The target was the GAF domain-containing protein from Deinococcus sp. 14RED07.

Target sequence: MSADFMPPIDPSADQRRLEVLASYRILDTPAEAAFNRLAHLSADVFDVPLAAVTFMTQDEQWFKACVGAELQVNARSGSFCQALFEVGAPDVLVVPDTLADDRFKDFAVVSGFPFLRFYAGAPLVSPEGVRIGTLCLYDVV

Starting minibinder sequence: DEDEVETEDDRSDGDIYIRYVPDDDDDDDDRILVIYRYVNGRLVVVFRVSPRDDRYIILRRLARILRRFLAR

The predicted pose of the binder on its target:
């Protein structure tokens, strides 16, 4: 049995992930102080202009909190954090230079405004042990 | 402005109070992240990061705290 043809995302695991995410009823809810405070703290601690708490749906990165920009959704395919939901994903995704990363260098936010140059993200893991979102840091240098 | 000099008034039970504070006087570049939970009228330290922890360990631990806000 060869594992050479396994997809980057396990579809059955992703379906289970989406069911767990849905069970928390977090999507499309109003802003909450606790998430905003952690995003602000993260921007301050890491000295970056942009930080966010996001949740990953089937097709979208949905922003529960965002510091330094006014964002509500982004396409999953246009997000750095999609890589945290793939098979073999790291415990922390670090993209030290988006222009040097073939996965991301052609993203609209890299080639155009706001010209993002750095991403770091850690997964939000539910009590069930499932990655449902991310704590994201972005910088332009 | 009176708001600038006040600490967090009337701390919310169960909520999280977060401080990023200078370490001791050994090195001004060192900082300690201290996270408190307000429990039954007092602040309890629930998380402390030494000045030599890997910054990405800090990021993972901050993300872990977020899961506490998922509980209903």
């Amino acid at each position: 049995m060869s594992a050479d043809f396994m997809p980057p995302i396990d579809p059955s695991a992703d379906q289970r992930r989406l069911e767990v995410l849905a069970s928390y009823r977090i999507l499309d809810t109003p802003a909450e102080a606790a998430f905003n405070r952690l995003a602000h703290l993260s921007a301050d601690v890491f000295d970056v202009p942009l930080a966010a708490v996001t949740f990953m749906t089937q097709d979208e990165q949905w922003f529960k909190a965002c510091v330094g920009a006014e964002l509500q959704v982004n396409a999953r395919s246009g997000s750095f954090c999609q890589a945290l939901f793939e098979v073999g994903a790291p415990d922390v995704l670090v993209v030290p230079d988006t222009l040097a990363d073939d996965r991301f260098k052609d993203f609209a936010v890299v080639s155009g405004f706001p010209f993002l140059r750095f991403y770091a993200g850690a997964p939000l893991v539910s009590p069930e042990g499932v990655r449902i979102g991310t704590l994201c840091l972005y910088d332009v240098v | 402005d009176e708001d600038e000099v006040e600490t967090e008034d009337d701390r919310s039970d169960g909520d999280i109070y977060i401080r990023y504070v200078p370490d001791d006087d050994d090195d001004d570049d060192d900082r300690i992240l201290v996270i408190y939970r307000y429990v039954n009228g007092r602040l309890v330290v629930v998380f402390r990061v030494s000045p030599r922890d890997d910054r990405y360990i800090i990021l993972r631990r901050l993300a872990r705290i977020l899961r506490r806000f998922l509980a209903r």

All structures were computed, and each effect on binding was a judgement drawn from a model's assessment of the interface rather than from a measurement.

## Step 1: positions 47 and 56

Applied to the starting binder, p.Phe47Leu + p.Tyr56Arg gave a predicted gain and became the baseline. In the binder's helix, Tyr56 had rested against target Val92 and Val94, whereas Arg56 kept only Val94. Strand position 47 made no lasting contact in either form. Elsewhere, binder Tyr20 gained a hydrogen bond to target Asp44 and binder Ile35 met target Leu41, while binder Ile18 and Arg60 lost packing. The benefit may have been indirect and could not be assigned to either mutation.

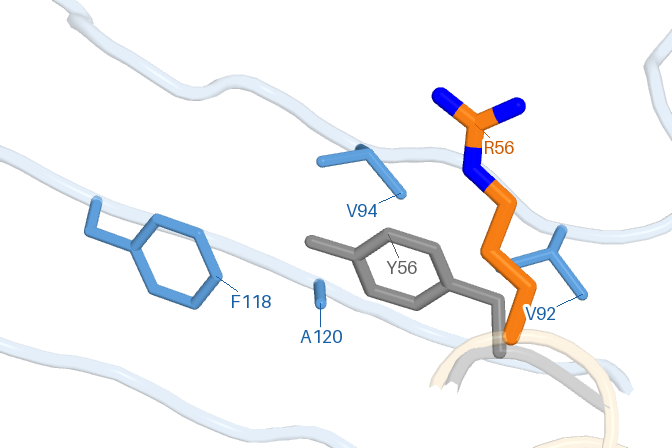
Binder p.Tyr56Arg is shown with the old side chain in gray, the new one in orange, and target Val92, Val94, Phe118 and Ala120 in blue. Here and below, any dashes link polar atoms that lie close in one sampled model; only those that persist from model to model count as bonds in the text.

## Step 2: positions 55, 67 and 69

The variant p.Arg55Gln + p.Arg67Leu + p.Phe69Leu scored level with the baseline and was not kept. All these mutations lay in the binder's helix. Gln55 still lay against target Phe46 but lacked the arginine's hydrogen bond to its backbone. Binder position 67 shifted from target Ser126 and Pro127 to Val125 and Ser126. Binder Leu69 held target Ala34 and Phe35 but no longer reached Leu38. These surroundings appeared to tolerate some exchange of side chains.

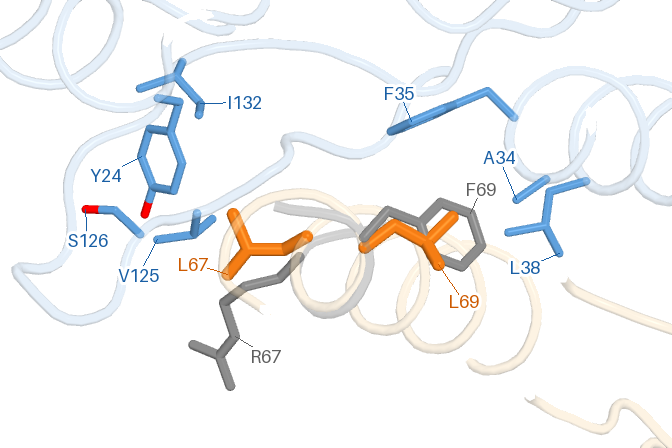
Binder p.Arg67Leu + p.Phe69Leu is shown near target Ala34, Phe35, Leu38, Val125 and Ser126.

## Step 3: positions 56, 62 and 70

A large predicted loss followed p.Arg56Thr + p.Leu62Tyr + p.Leu70Ala, which was rejected. The complex could not be modelled reliably, leaving only the old contacts as evidence. Binder Arg56 had touched target Val94, and binder Leu70 had sat against target Tyr24, Phe55 and Ile132. Binder Leu62 had only grazed a mostly hydrophobic patch including target Leu38, Leu41 and Phe46. Tyrosine may have been too bulky and polar there, although its effect was not isolated.

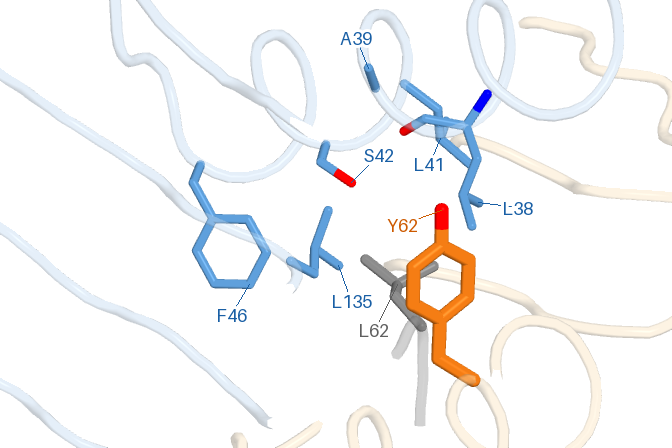
Binder p.Leu62Tyr, overlaid on the baseline pose, is shown among target Leu38, Leu41, Ser42, Phe46 and Leu135.

## Step 4: positions 35 and 42

With p.Ile35Val + p.Arg42Glu, predicted binding was essentially unchanged, and the baseline stood. The shorter Val35, on the binder's second strand, nearly lost touch with target Leu41, and the charge reversal at binder position 42 lay outside the interface. Binder Ile16 and Arg55 lost hydrogen bonds, perhaps offset by new packing from binder Arg60 and Leu62.

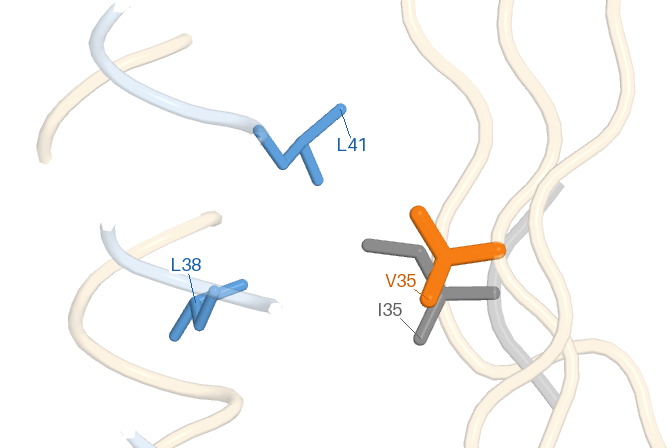
Binder p.Ile35Val is shown beside target Leu38 and Leu41.

## Step 5: positions 20, 66 and 70

The combination p.Tyr20Trp + p.Leu66Glu + p.Leu70Phe was expected to be a much weaker binder and was discarded. No dependable binding mode emerged. Binder Leu66 had occupied a hydrophobic site formed by target Phe35, Leu38, Val53 and Leu124, where burying a carboxylate would probably be costly. The variant also removed the binder Tyr20 hydroxyl, the likely hydrogen-bond partner of target Asp44, and enlarged binder position 70, which had faced target Tyr24, Phe55 and Ile132.

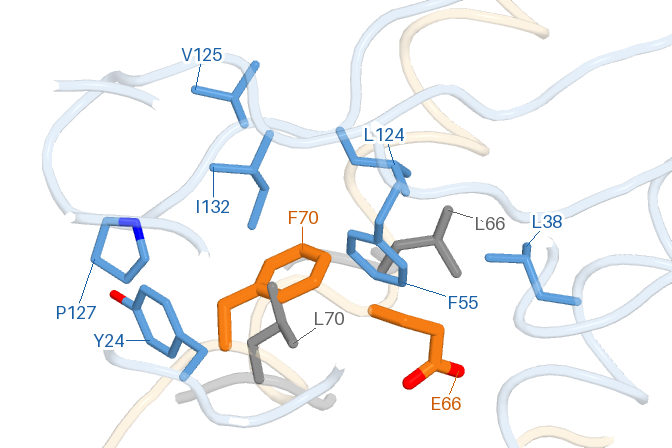
Binder p.Leu66Glu + p.Leu70Phe is shown near target Tyr24, Leu38, Phe55, Leu124 and Ile132.

## Step 6: positions 58 and 66

The pair p.Ile58Met + p.Leu66Phe scored below the baseline and was dropped. Its placement on the target was uncertain. Phenylalanine kept binder position 66 hydrophobic, but its rigid ring may not have fitted among target Phe35, Leu38, Val53 and Leu124. Replacing binder Ile58, which had leaned on target Phe46, with a more flexible methionine could also have contributed.

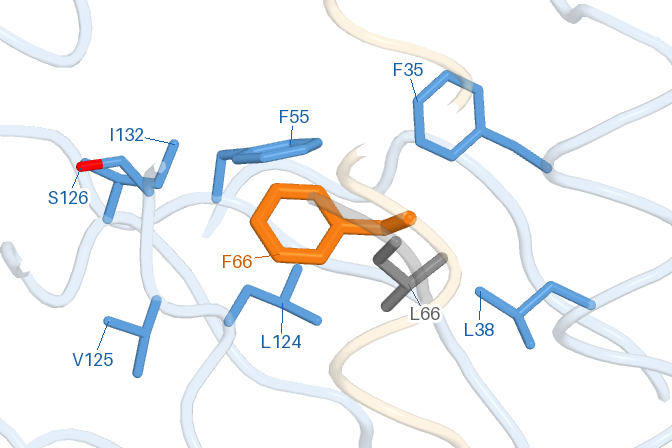
Binder p.Leu66Phe is shown near target Phe35, Leu38, Phe55 and Leu124.

## Step 7: positions 66, 69 and 70

The variant p.Leu66Val + p.Phe69Val + p.Leu70Ala was expected to be a stronger binder and became the baseline. Binder Val66 retained all the leucine's partners, while binder Val69 kept only target Phe35, giving up Ala34 and Leu38. Binder Ala70 held target Tyr24 and Phe55 and exchanged Ile132 for Phe35. Binder Arg67 newly hydrogen-bonded to target Tyr24 and packed against it and Leu124.

Smaller side chains may together have let the end of the helix settle closer. Since p.Leu70Ala had also appeared in step 3, the loss there probably reflected its accompanying mutations or a different context.

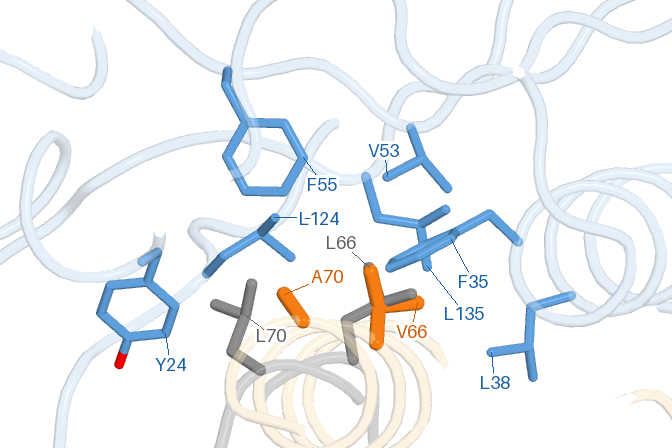
Binder p.Leu66Val + p.Leu70Ala is shown among target Tyr24, Phe35, Leu38, Val53, Phe55 and Leu124.

## Step 8: positions 63, 70 and 72

Introducing p.Ala63Met + p.Ala70Val + p.Arg72Asn produced a large predicted loss, so the baseline was retained. No credible complex was obtained. Binder Ala63 had fitted against target Ala122 and Leu135, and binder Ala70 against target Tyr24, Phe35 and Phe55. Enlarging either alanine could have pushed the helix away. The binder's terminal Arg72, which had formed a salt bridge with target Glu32, was also removed.

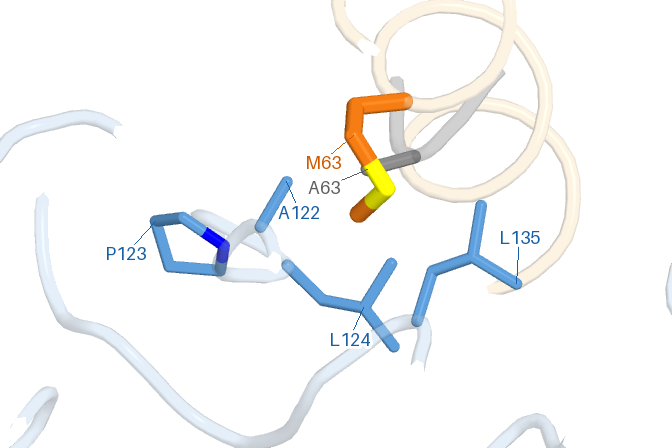
Binder p.Ala63Met is shown facing target Ala122, Pro123, Leu124 and Leu135.

## Step 9: positions 2, 6 and 7

No appreciable predicted change came from p.Glu2Asp + p.Glu6Val + p.Thr7Pro, and it was not carried forward. These positions in the binder's N-terminal loop had no persistent target contact before or after mutation, which probably explained the indifference.

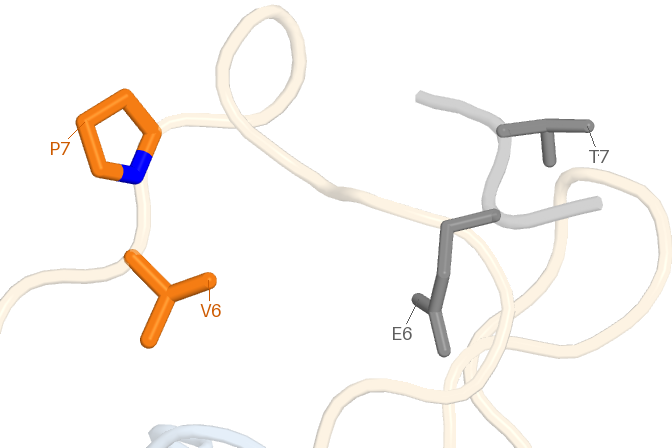
Binder p.Glu6Val + p.Thr7Pro is shown with the old binder overlaid on the new pose and no target residue near enough to draw.

## Step 10: positions 16, 51 and 67

The set p.Ile16Val + p.Pro51Leu + p.Arg67Ala scored far above the baseline and replaced it. In a binder loop, Leu51 reached target Val45, where the proline had made no stable contact. On the binder's first strand, Val16 kept target Ala34 and Leu38 and traded a backbone hydrogen bond to Arg37 for packing against it.

Binder Ala67 stayed against target Leu124 and Val125 but gave up the arginine's contacts with Tyr24 and Pro127 and its hydrogen bond to the Val125 backbone. Binder Ala71 now met target Pro127, while binder Ala70 left target Tyr24. Closer nonpolar fit may have outweighed the lost hydrogen bonds, but no mutation could be credited alone.

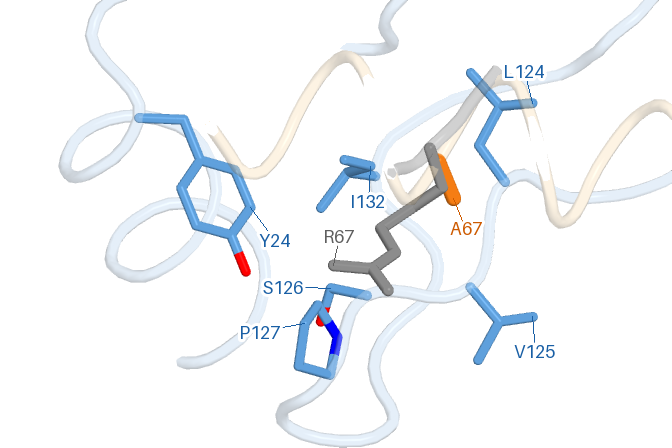
Binder p.Arg67Ala is shown near target Tyr24, Leu124, Val125 and Pro127.

## Step 11: positions 59, 60 and 67

The variant p.Leu59Val + p.Arg60Tyr + p.Ala67Tyr scored far below the baseline and was set aside. Its pose could not be established. Binder Leu59 had spanned target Phe46, Ala120, Gly121, Ala122, Leu135 and Leu137, a broad site that valine might underfill. The tyrosines could also have crowded the target, at Asp91 and Val92 beside binder position 60 or at Leu124 and Val125 beside binder position 67.

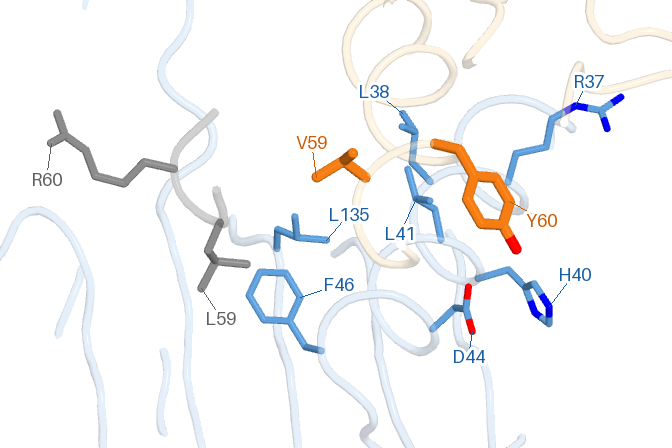
Binder p.Leu59Val + p.Arg60Tyr, overlaid on the baseline pose, is shown with target Leu38, Leu41, Phe46 and Leu135.

## Step 12: positions 60, 71 and 72

For p.Arg60Gly + p.Ala71Val + p.Arg72Asn, the prediction was neutral and the baseline remained. Binder Gly60 lost target Asp91 and Val92 and only brushed Ala122. Binder Val71 kept the alanine's partners, target Tyr24 and Pro127. Binder Asn72 gave up the salt bridge to target Glu32, along with a nearby like charge that may have offset it. Neither arginine seemed essential, which pointed to the enlarged alanines as the likelier problem in step 8.

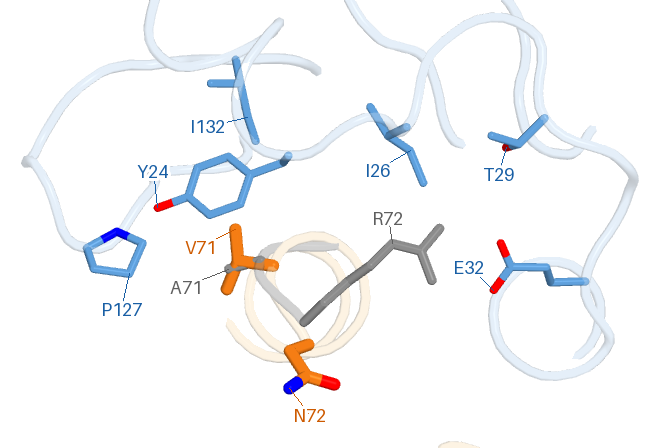
Binder p.Ala71Val + p.Arg72Asn is shown near target Tyr24, Glu32 and Pro127.

## Step 13: positions 33, 60 and 69

With p.Leu33Lys + p.Arg60Val + p.Val69Phe, the design was expected to be a much weaker binder and was rejected. Lys33, on the binder's second strand, kept target Leu41 and added Val45 and a salt bridge to Asp44. Binder Phe69 regained target Ala34 and Leu38. Binder Val60 made only marginal contact with target Asp91 and Val92, and binder Val16 lost target Arg37.

The contacts did not readily explain the loss, especially as glycine had been tolerated at binder position 60. Partial burial of the lysine or renewed bulk at position 69 may have cost more than the added contacts returned.

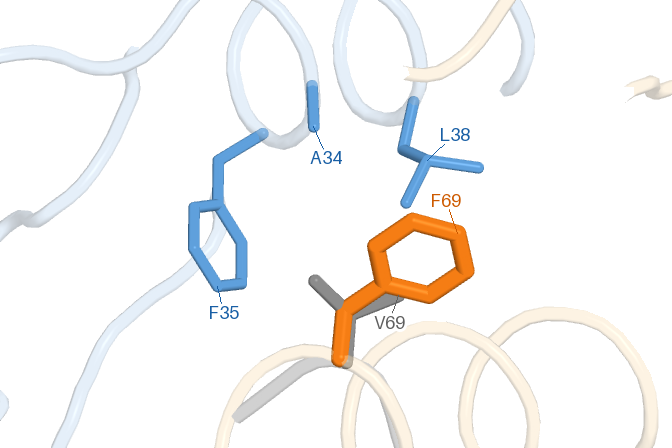
Binder p.Val69Phe is shown against target Ala34, Phe35 and Leu38.

## Step 14: positions 30, 53 and 65

A predicted gain accompanied p.Asp30Ser + p.Asp53Asn + p.Ile65Val, which became the baseline. Val65, in the binder's helix, preserved the contact with target Leu38, and binder loop positions 30 and 53 stayed clear of the target. Binder Arg55 recovered its hydrogen bond to the backbone of target Phe46, while binder Arg60 left target Val92. These small shifts did not clearly account for the gain. Removing negative charge may have helped against an acidic target.

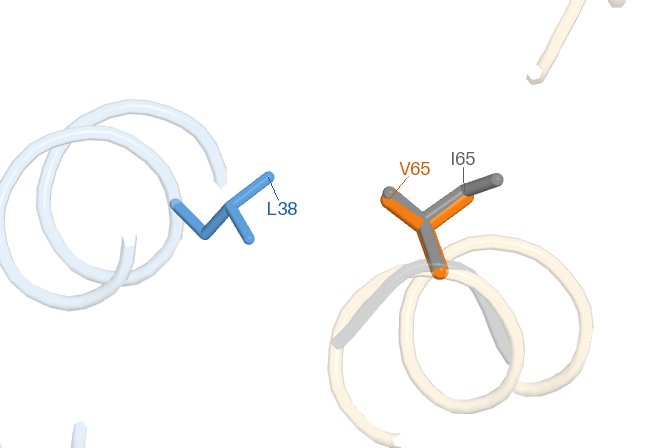
Binder p.Ile65Val is shown beside target Leu38.

## Step 15: positions 15, 20 and 70

The combination p.Asp15Val + p.Tyr20Leu + p.Ala70His led to a large predicted loss and was not adopted. The model found no convincing arrangement. Binder Asp15 had formed a salt bridge with target Arg37 and a hydrogen bond to the Ala34 backbone, and binder Tyr20 had hydrogen-bonded to target Asp44. Aliphatic side chains could replace none of these bonds. Histidine may also have been too large or polar for the space binder Ala70 occupied against target Phe35 and Phe55.

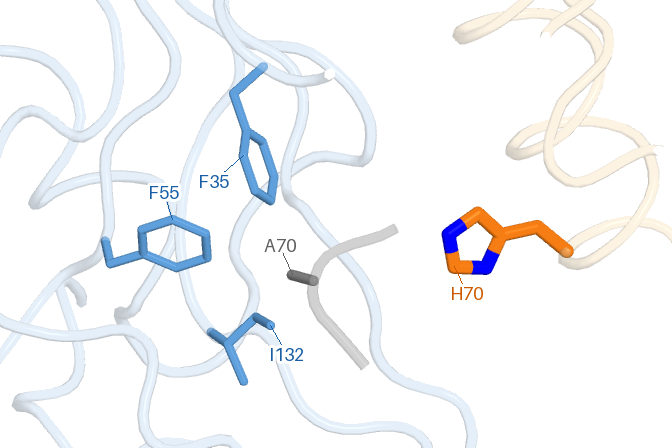
Binder p.Ala70His, overlaid on the baseline pose, is shown near target Phe35, Phe55 and Ile132.

## Step 16: positions 11, 15 and 18

The variant p.Arg11Ile + p.Asp15Glu + p.Ile18Leu scored below the baseline and was not kept. Binder Glu15 preserved the salt bridge with target Arg37 but lost the packing against it and the hydrogen bond to the Ala34 backbone. Binder Leu18 kept target Leu41 but left Arg37, and binder position 11 remained out of contact. Although binder Val16 gained a backbone hydrogen bond to target Arg37, the result suggested that shape mattered here as well as charge.

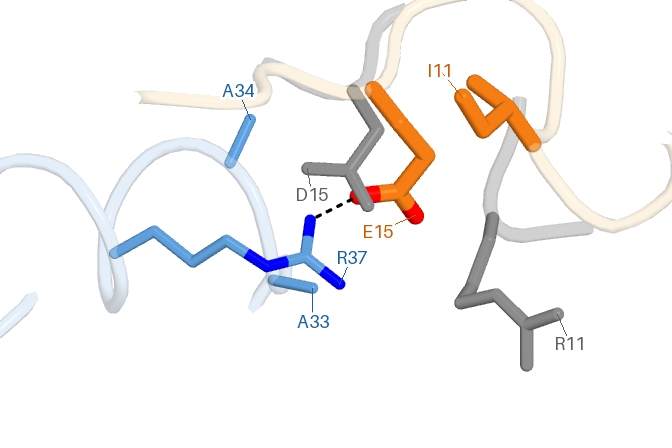
Binder p.Arg11Ile + p.Asp15Glu is shown with target Ala33, Ala34 and Arg37.

## The best design

The design from step 14 was the best overall, combining the mutations of steps 1, 7, 10 and 14. Its interface was modelled with confidence, and it was expected to be a much stronger binder than the starting design.

Final sequence: DEDEVETEDDRSDGDVYIRYVPDDDDDDDSRILVIYRYVNGRLVVVLRVSLRNDRRIILRRLARVVARVAAR

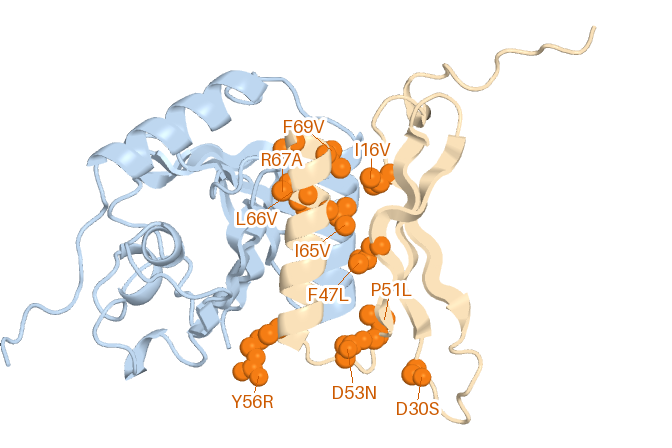
The whole final complex is shown with the target in pale blue, the binder in pale orange and the side chains that differ from the start as orange spheres.

## What the predictions favored

The predictions favored a binder helix with a closely fitted hydrophobic face. Its Leu59 filled the broad site around target Phe46, Ala122 and Leu135, flanked by binder Ile58 and Leu62, while binder Arg55 bonded to the backbone of target Phe46. Further along, compact side chains were preferred. Binder Val65, Val66 and Val69 covered the patch around target Phe35 and Leu38, and binder Ala63, Ala67, Ala70 and Ala71 lay against target Ala122, Leu124, Phe55 and Tyr24, respectively.

Beside the helix, the favored design paired binder Asp15 with target Arg37 and binder Tyr20 with target Asp44. Aliphatic binder residues at positions 16, 18, 33 and 35 covered target Leu38 and Leu41.

The predictions argued against charge or an aromatic ring at binder position 66, added bulk at 62, 63 or 70, tyrosine at 67, shortening Leu59, and replacing Asp15 or Tyr20. The binder's N-terminal residues and Arg72 appeared to matter little. Because mutations were always made in groups, these preferences remained inferences, but they pointed to close fit as more valuable than larger side chains or extra contacts.